Researcher: This site on ClpS, the ATP-dependent Clp protease adapter from Candidatus Pelagibacter, mixes charged side chains with histidines and exposed hydrophobic groups. How does an antibody Fv cover the greasy parts while satisfying the polar ones?

The target is: MNNLLKLPKNIRKKKINAPKKIALYLLNDDFTSMDFVVKILIMYFNKHNHEAEKLMIKVHTYGKALCGIYSLDIGITKRNAVNKYSRDNSYPLKCISKKI

The starting Fv is: VH: EVQLQQSGAELVKPGASVKISCKASGYTFTKASMNWVKQSRGKSLEWIGYIFPVLDRTNYNQRFKGKATLTVDKSSSTAYIQLNSLTSEDSAVYYCARSTLDPDKGMDYWGQGTSVTVSS VL: DIVMTQTTSSLSASLGDRVTISCRASQDISQFLNWYQQKPDGTVKLLLYYASKLQSGVPSRFSGSGSGTDYSLTISNLEPEDIATYYCQQEIGYPFTFGGGTKLEIK

Modeller: The structures and outcomes here are all computed predictions, and real binding may differ. Numbering is sequential along each chain; binder residues carry VH or VL, and the rest belong to the target. The site is mostly helical. VH CDR2 covers the area around I57, VH CDR3 makes backbone hydrogen bonds to K54, and VL meets H48 through E51.

Researcher: What comes of VH R57->Y with VH K105->S?

Modeller: The pair is predicted to be severely damaging. In the incumbent, the best design so far, VH R57 forms salt bridges with D35 and E53, and VH K105 has a backbone hydrogen bond to K54. The variant cannot be placed reliably. Lost charge pairing may contribute, but either replacement could be responsible.

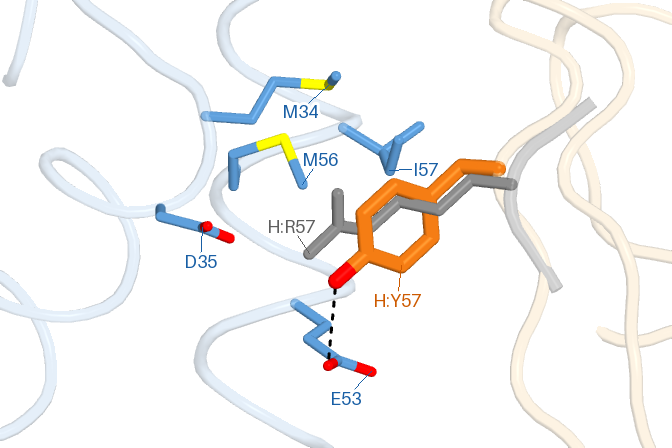
VH R57->Y near M34, D35, E53, M56 and I57, with the old side chain gray, the new one orange and target residues blue. In every panel, a dashed line is a polar contact in that particular model; a bond that most other predictions lack is treated as absent in the text.

Researcher: And VH L101->G with VH K105->L?

Modeller: That is far inferior by the score, with no dependable binding arrangement. VH L101 in CDR3 normally rests against I57 and K58. Glycine removes that side chain and may loosen the loop, though the lysine's loss could matter too.

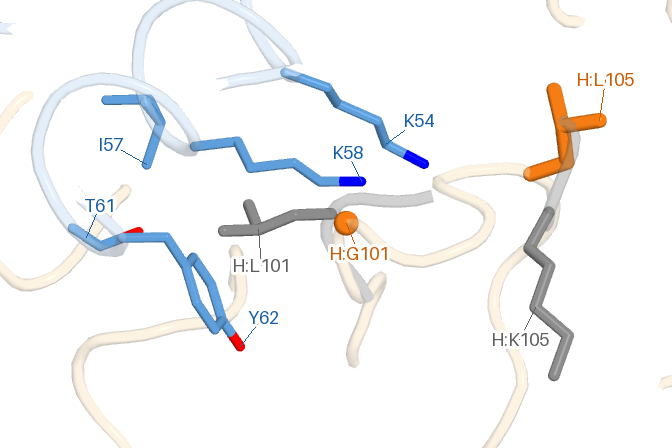
VH L101->G and VH K105->L, overlaid on the incumbent's pose near K54, I57 and K58.

Researcher: What about VH K105->L with VL F96->N?

Modeller: These are expected to hurt greatly. VL F96 in CDR3 lies against H50, and asparagine offers much less nonpolar surface. With the new pose uncertain, that loss cannot be separated from any disturbance of VH K105's bond to K54.

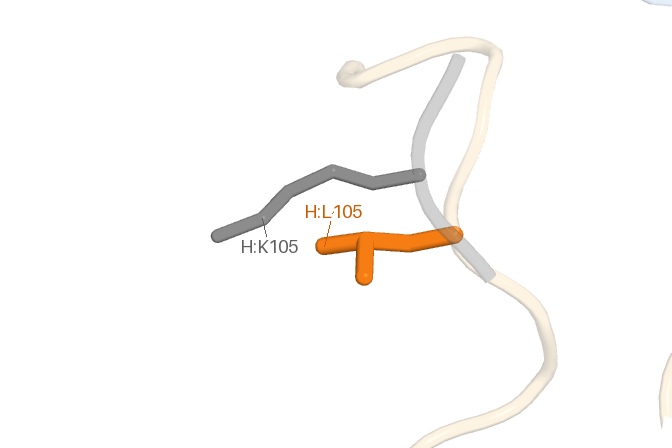
The replacement VH K105->L in close-up.

Researcher: How do VH V54->L and VL I92->F fare?

Modeller: The modelled interaction gets weaker. VH V54 touches I57, H60 and T61, whereas leucine keeps only T61, and VH F52 loses E53 and K54. VL F92 keeps H48 and adds a backbone hydrogen bond to it, while VH L101 gains T61. Poorer CDR2 packing may outweigh those gains.

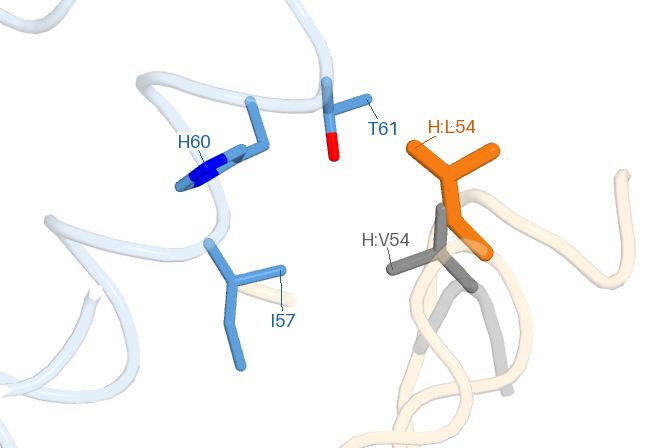
VH V54->L beside I57, H60 and T61.

Researcher: Suppose VH V54->T comes with VH T100->Y?

Modeller: The combination is predicted to be very damaging, and no trustworthy pose emerges. Threonine puts a hydroxyl where valine meets I57, while tyrosine adds bulk at a CDR3 position bonded to K54. Either might upset the fit.

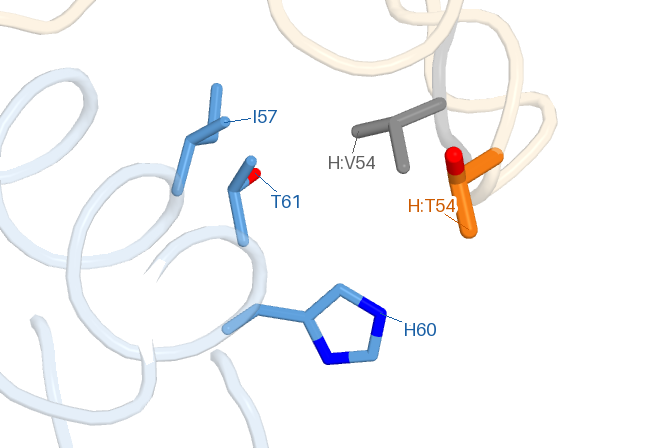
VH V54->T beside I57, H60 and T61.

Researcher: What happens with VH F52->Y and VL F96->Y?

Modeller: By the score, they are greatly inferior. VH F52 lies across E53, K54 and I57, and VL F96 against H50. Each ring gains only a hydroxyl, which may lack room or a partner, but the variant's placement is too uncertain to tell.

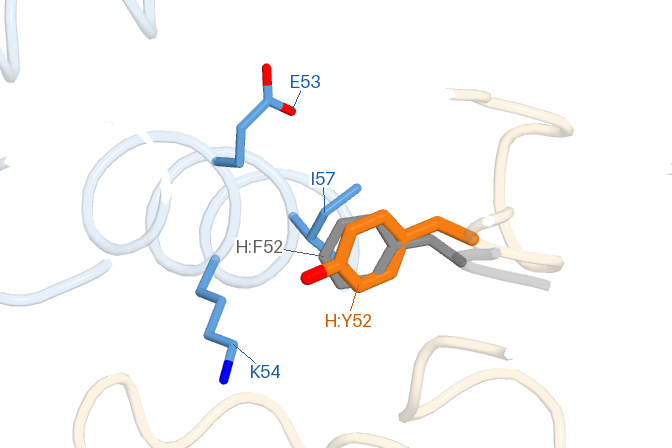
VH F52->Y with E53, K54 and I57.

Researcher: And VH P103->L?

Modeller: It is predicted to be advantageous, and becomes the incumbent. Leucine keeps this CDR3 proline's contacts with E51 and L55 and adds K54, although VH F52 loses E53. The longer side chain plausibly covers the hydrocarbon stretch of K54, since even charged residues offer nonpolar surface.

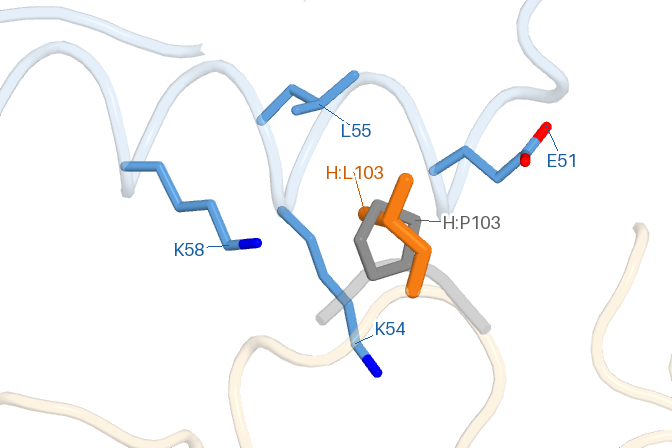
VH P103->L among E51, K54, L55 and K58.

Researcher: How does the round with VH K31->I and VH L101->G go?

Modeller: The modelled interaction gets much weaker, leaving no credible pose. VH K31 in CDR1 touches T61 and Y62 in the incumbent. Glycine again strips the side chain covering I57 and K58, a recurring suspect, though not isolated here.

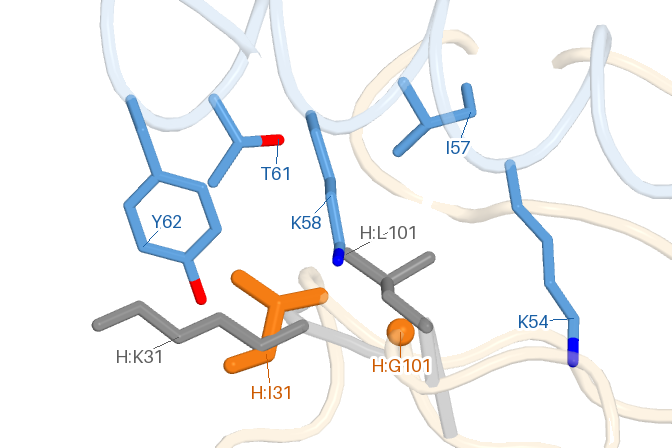
VH L101->G and VH K31->I, overlaid on the incumbent's pose near I57, K58, T61 and Y62.

Researcher: What does VH L103->I do?

Modeller: It is expected to hurt. Isoleucine keeps E51 but loses K54 and L55, and VH K105 loses its bond to K54. A new hydrogen bond from VL E91 to H50 does not compensate. Branching nearer the backbone apparently suits this spot less well.

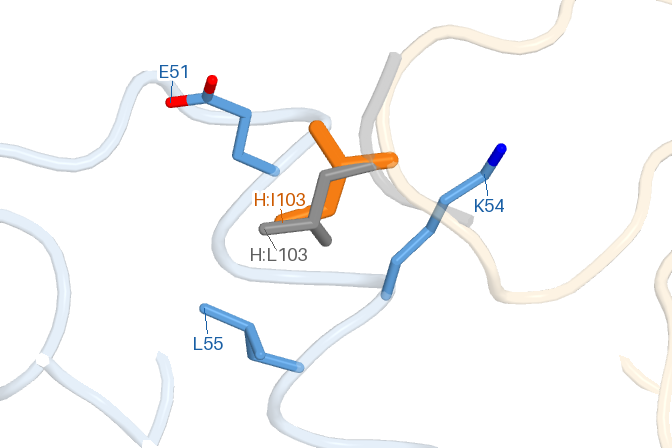
VH L103->I beside E51, K54 and L55.

Researcher: And VH T100->E?

Modeller: That is far inferior by the score. Its own backbone bond to K54 survives, but VH K105 and VH F52 both lose hold of that lysine, despite VL gaining contacts with H50 and E53. The longer, charged side chain may disturb the arrangement around K54.

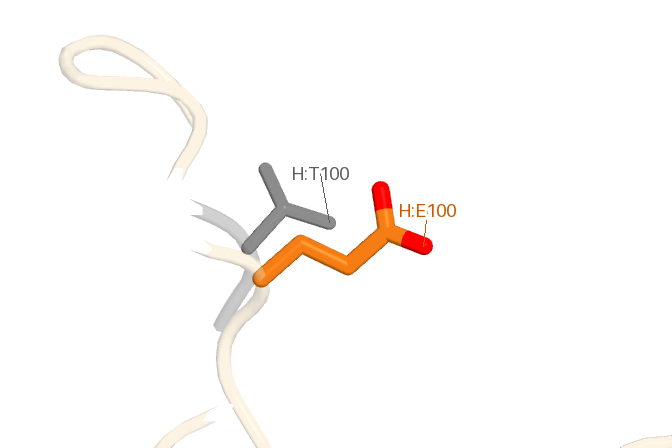
The replacement VH T100->E in close-up.

Researcher: What about VH L101->Q?

Modeller: This alone is predicted to be severely damaging, with no reliable placement. Glutamine has similar bulk to leucine but a polar tip, suggesting that the surface at I57 and K58 needs a hydrophobic partner.

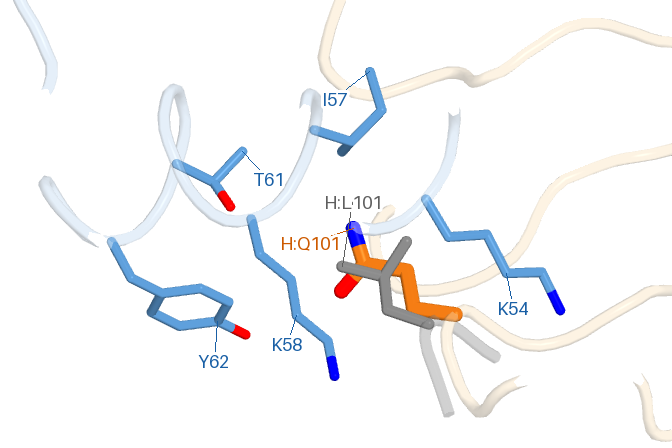
VH L101->Q near K54, I57, K58, T61 and Y62.

Researcher: How do VL Y94->D and VL F96->L fare?

Modeller: The modelled interaction gets stronger, and both are carried forward. The smaller CDR3 residues still touch H50, although the tyrosine's hydrogen bond to it and contact with N49 disappear. VH Y50 now hydrogen-bonds to target H50, VH F52 regains E53, and VL E91 forms a salt bridge with K54. Less bulk may let the neighbours settle, but neither replacement earns the credit alone.

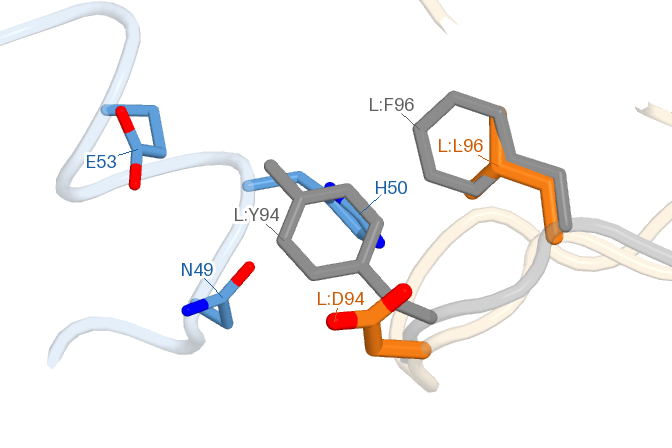
VL Y94->D and VL F96->L around N49, H50 and E53.

Researcher: What follows from VH L101->H with VL G93->A?

Modeller: They are expected to hurt badly, and the pose is unresolved. Histidine puts a polar ring where leucine meets I57 and K58. VL G93 has a backbone hydrogen bond to H50 in the incumbent, which alanine might also disrupt.

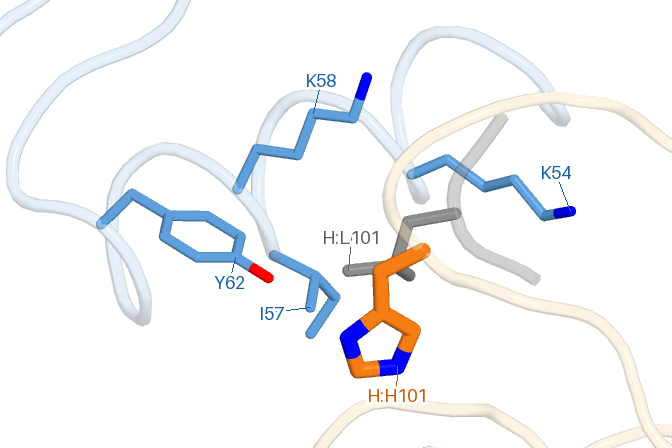
VH L101->H near K54, I57, K58 and Y62.

Researcher: And VL Q31->K with VL I92->V?

Modeller: This pair is superior by the score and joins the incumbent. VL position 31, in CDR1, has no persistent target contact before or after, and valine touches H48 as isoleucine does. The VL E91 salt bridge to K54 disappears. These contacts do not explain the gain.

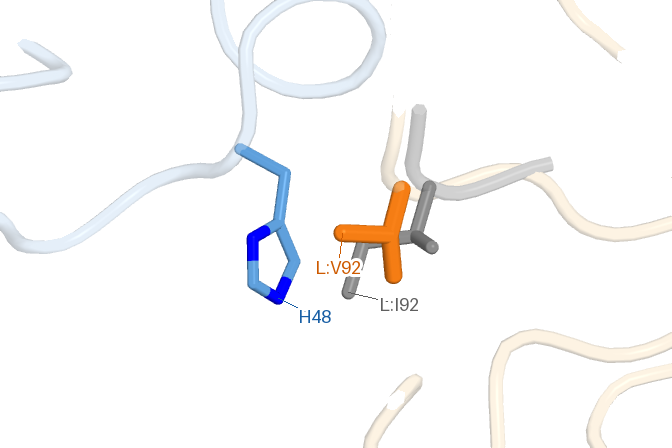
VL I92->V beside H48.

Researcher: What about VL G93->Q with VL L96->F?

Modeller: The modelled interaction becomes far weaker. The restored phenylalanine still touches H50, but glutamine loses the glycine's backbone bond, and VL D94 also parts from H50. The loop may need glycine's flexibility, although the larger ring could contribute.

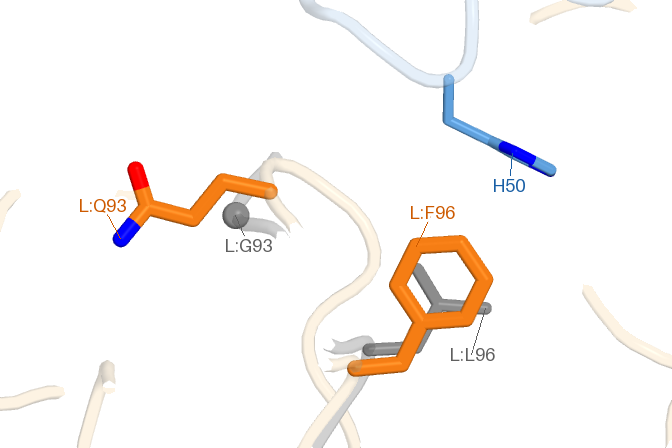
VL L96->F and VL G93->Q around H50.

Researcher: How does the round with VH Y50->G and VL D94->A go?

Modeller: It is predicted to be highly damaging. Both positions lose target H50, with alanine only grazing N49. The backbone bonds from VL G93 and VH K105 also go, as does VL F32's contact with E51. New salt bridges, VH D102 to K58 and VL E91 to K54, seemingly cannot make up for this.

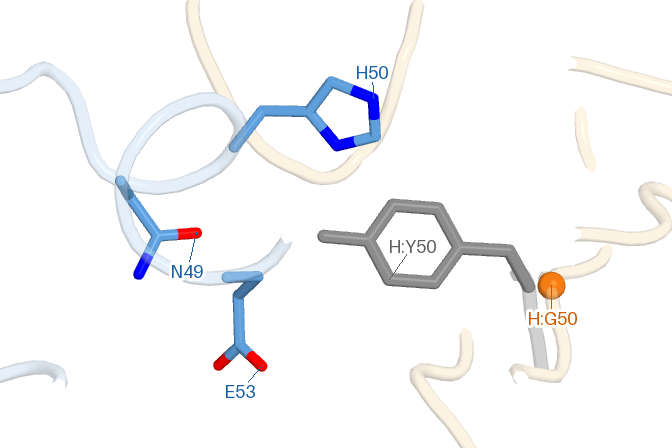
VH Y50->G near target N49, H50 and E53.

Researcher: And VH T100->A with VL L96->G?

Modeller: The result is inferior by the score. Alanine preserves the backbone bond to K54, but glycine gives up H50, which also loses its hydrogen bonds with VH Y50 and VL G93 and its contact with VL D94. That points toward the missing leucine without isolating it.

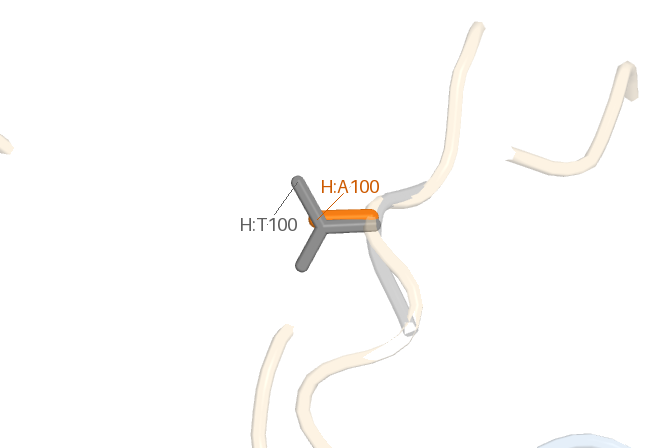
The replacement VH T100->A in close-up.

Researcher: What does VH K105->W do?

Modeller: It is expected to hurt. Tryptophan trades the backbone bond to K54 for contact with E51. VH D102 also loses its bond to K54, and VH L103 loses E51 and K54, so the large ring probably displaces the loop.

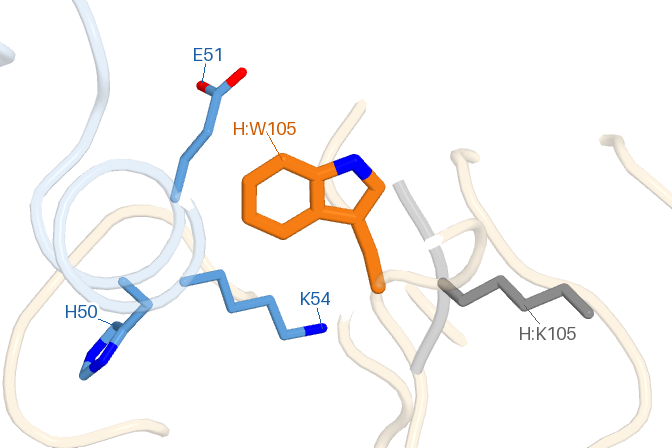
VH K105->W near H50, E51 and K54.

Researcher: Which design comes out best overall?

Modeller: The one carrying VH P103->L with VL Q31->K, VL I92->V, VL Y94->D and VL F96->L. It is far superior to the start by the score, and its interface is confidently predicted.

Its sequence is: VH: EVQLQQSGAELVKPGASVKISCKASGYTFTKASMNWVKQSRGKSLEWIGYIFPVLDRTNYNQRFKGKATLTVDKSSSTAYIQLNSLTSEDSAVYYCARSTLDLDKGMDYWGQGTSVTVSS VL: DIVMTQTTSSLSASLGDRVTISCRASQDISKFLNWYQQKPDGTVKLLLYYASKLQSGVPSRFSGSGSGTDYSLTISNLEPEDIATYYCQQEVGDPLTFGGGTKLEIK

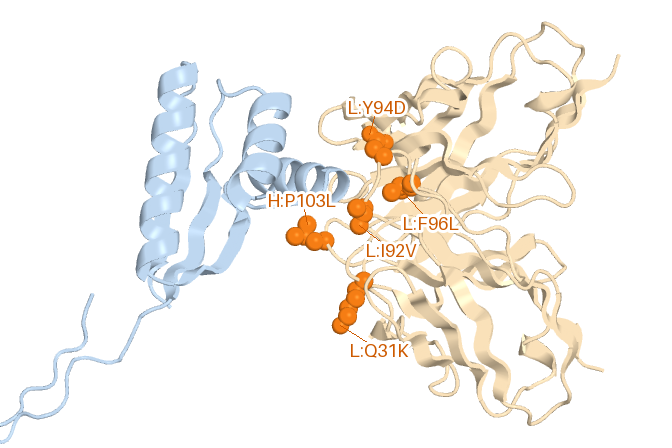
The whole final complex, with the target pale blue, the binder pale orange and side chains that differ from the start as orange spheres.

Researcher: What does this target want from a binder?

Modeller: The predictions favor closely fitted hydrophobic side chains along the helix: VH F52, VH V54 and VH L101 around I57, and leucine at VH 103 across E51, K54 and L55. They favor keeping VH T100 and VH K105 in the loop that hydrogen-bonds to K54, with VH R57 facing the acidic D35 and E53. Around target H50, they favor VH Y50 and VL G93 as hydrogen-bond partners, alongside the compact pairing of VL D94 and VL L96.

Single replacements argue against polar glutamine at VH 101, isoleucine at VH 103, glutamate at VH 100 and tryptophan at VH 105. Paired rounds caution, less specifically, against stripping away the packing around H50 or adding polarity to the hydrophobic contacts. New contacts elsewhere are not predicted to repay a disrupted hydrogen-bond network at H50 and K54.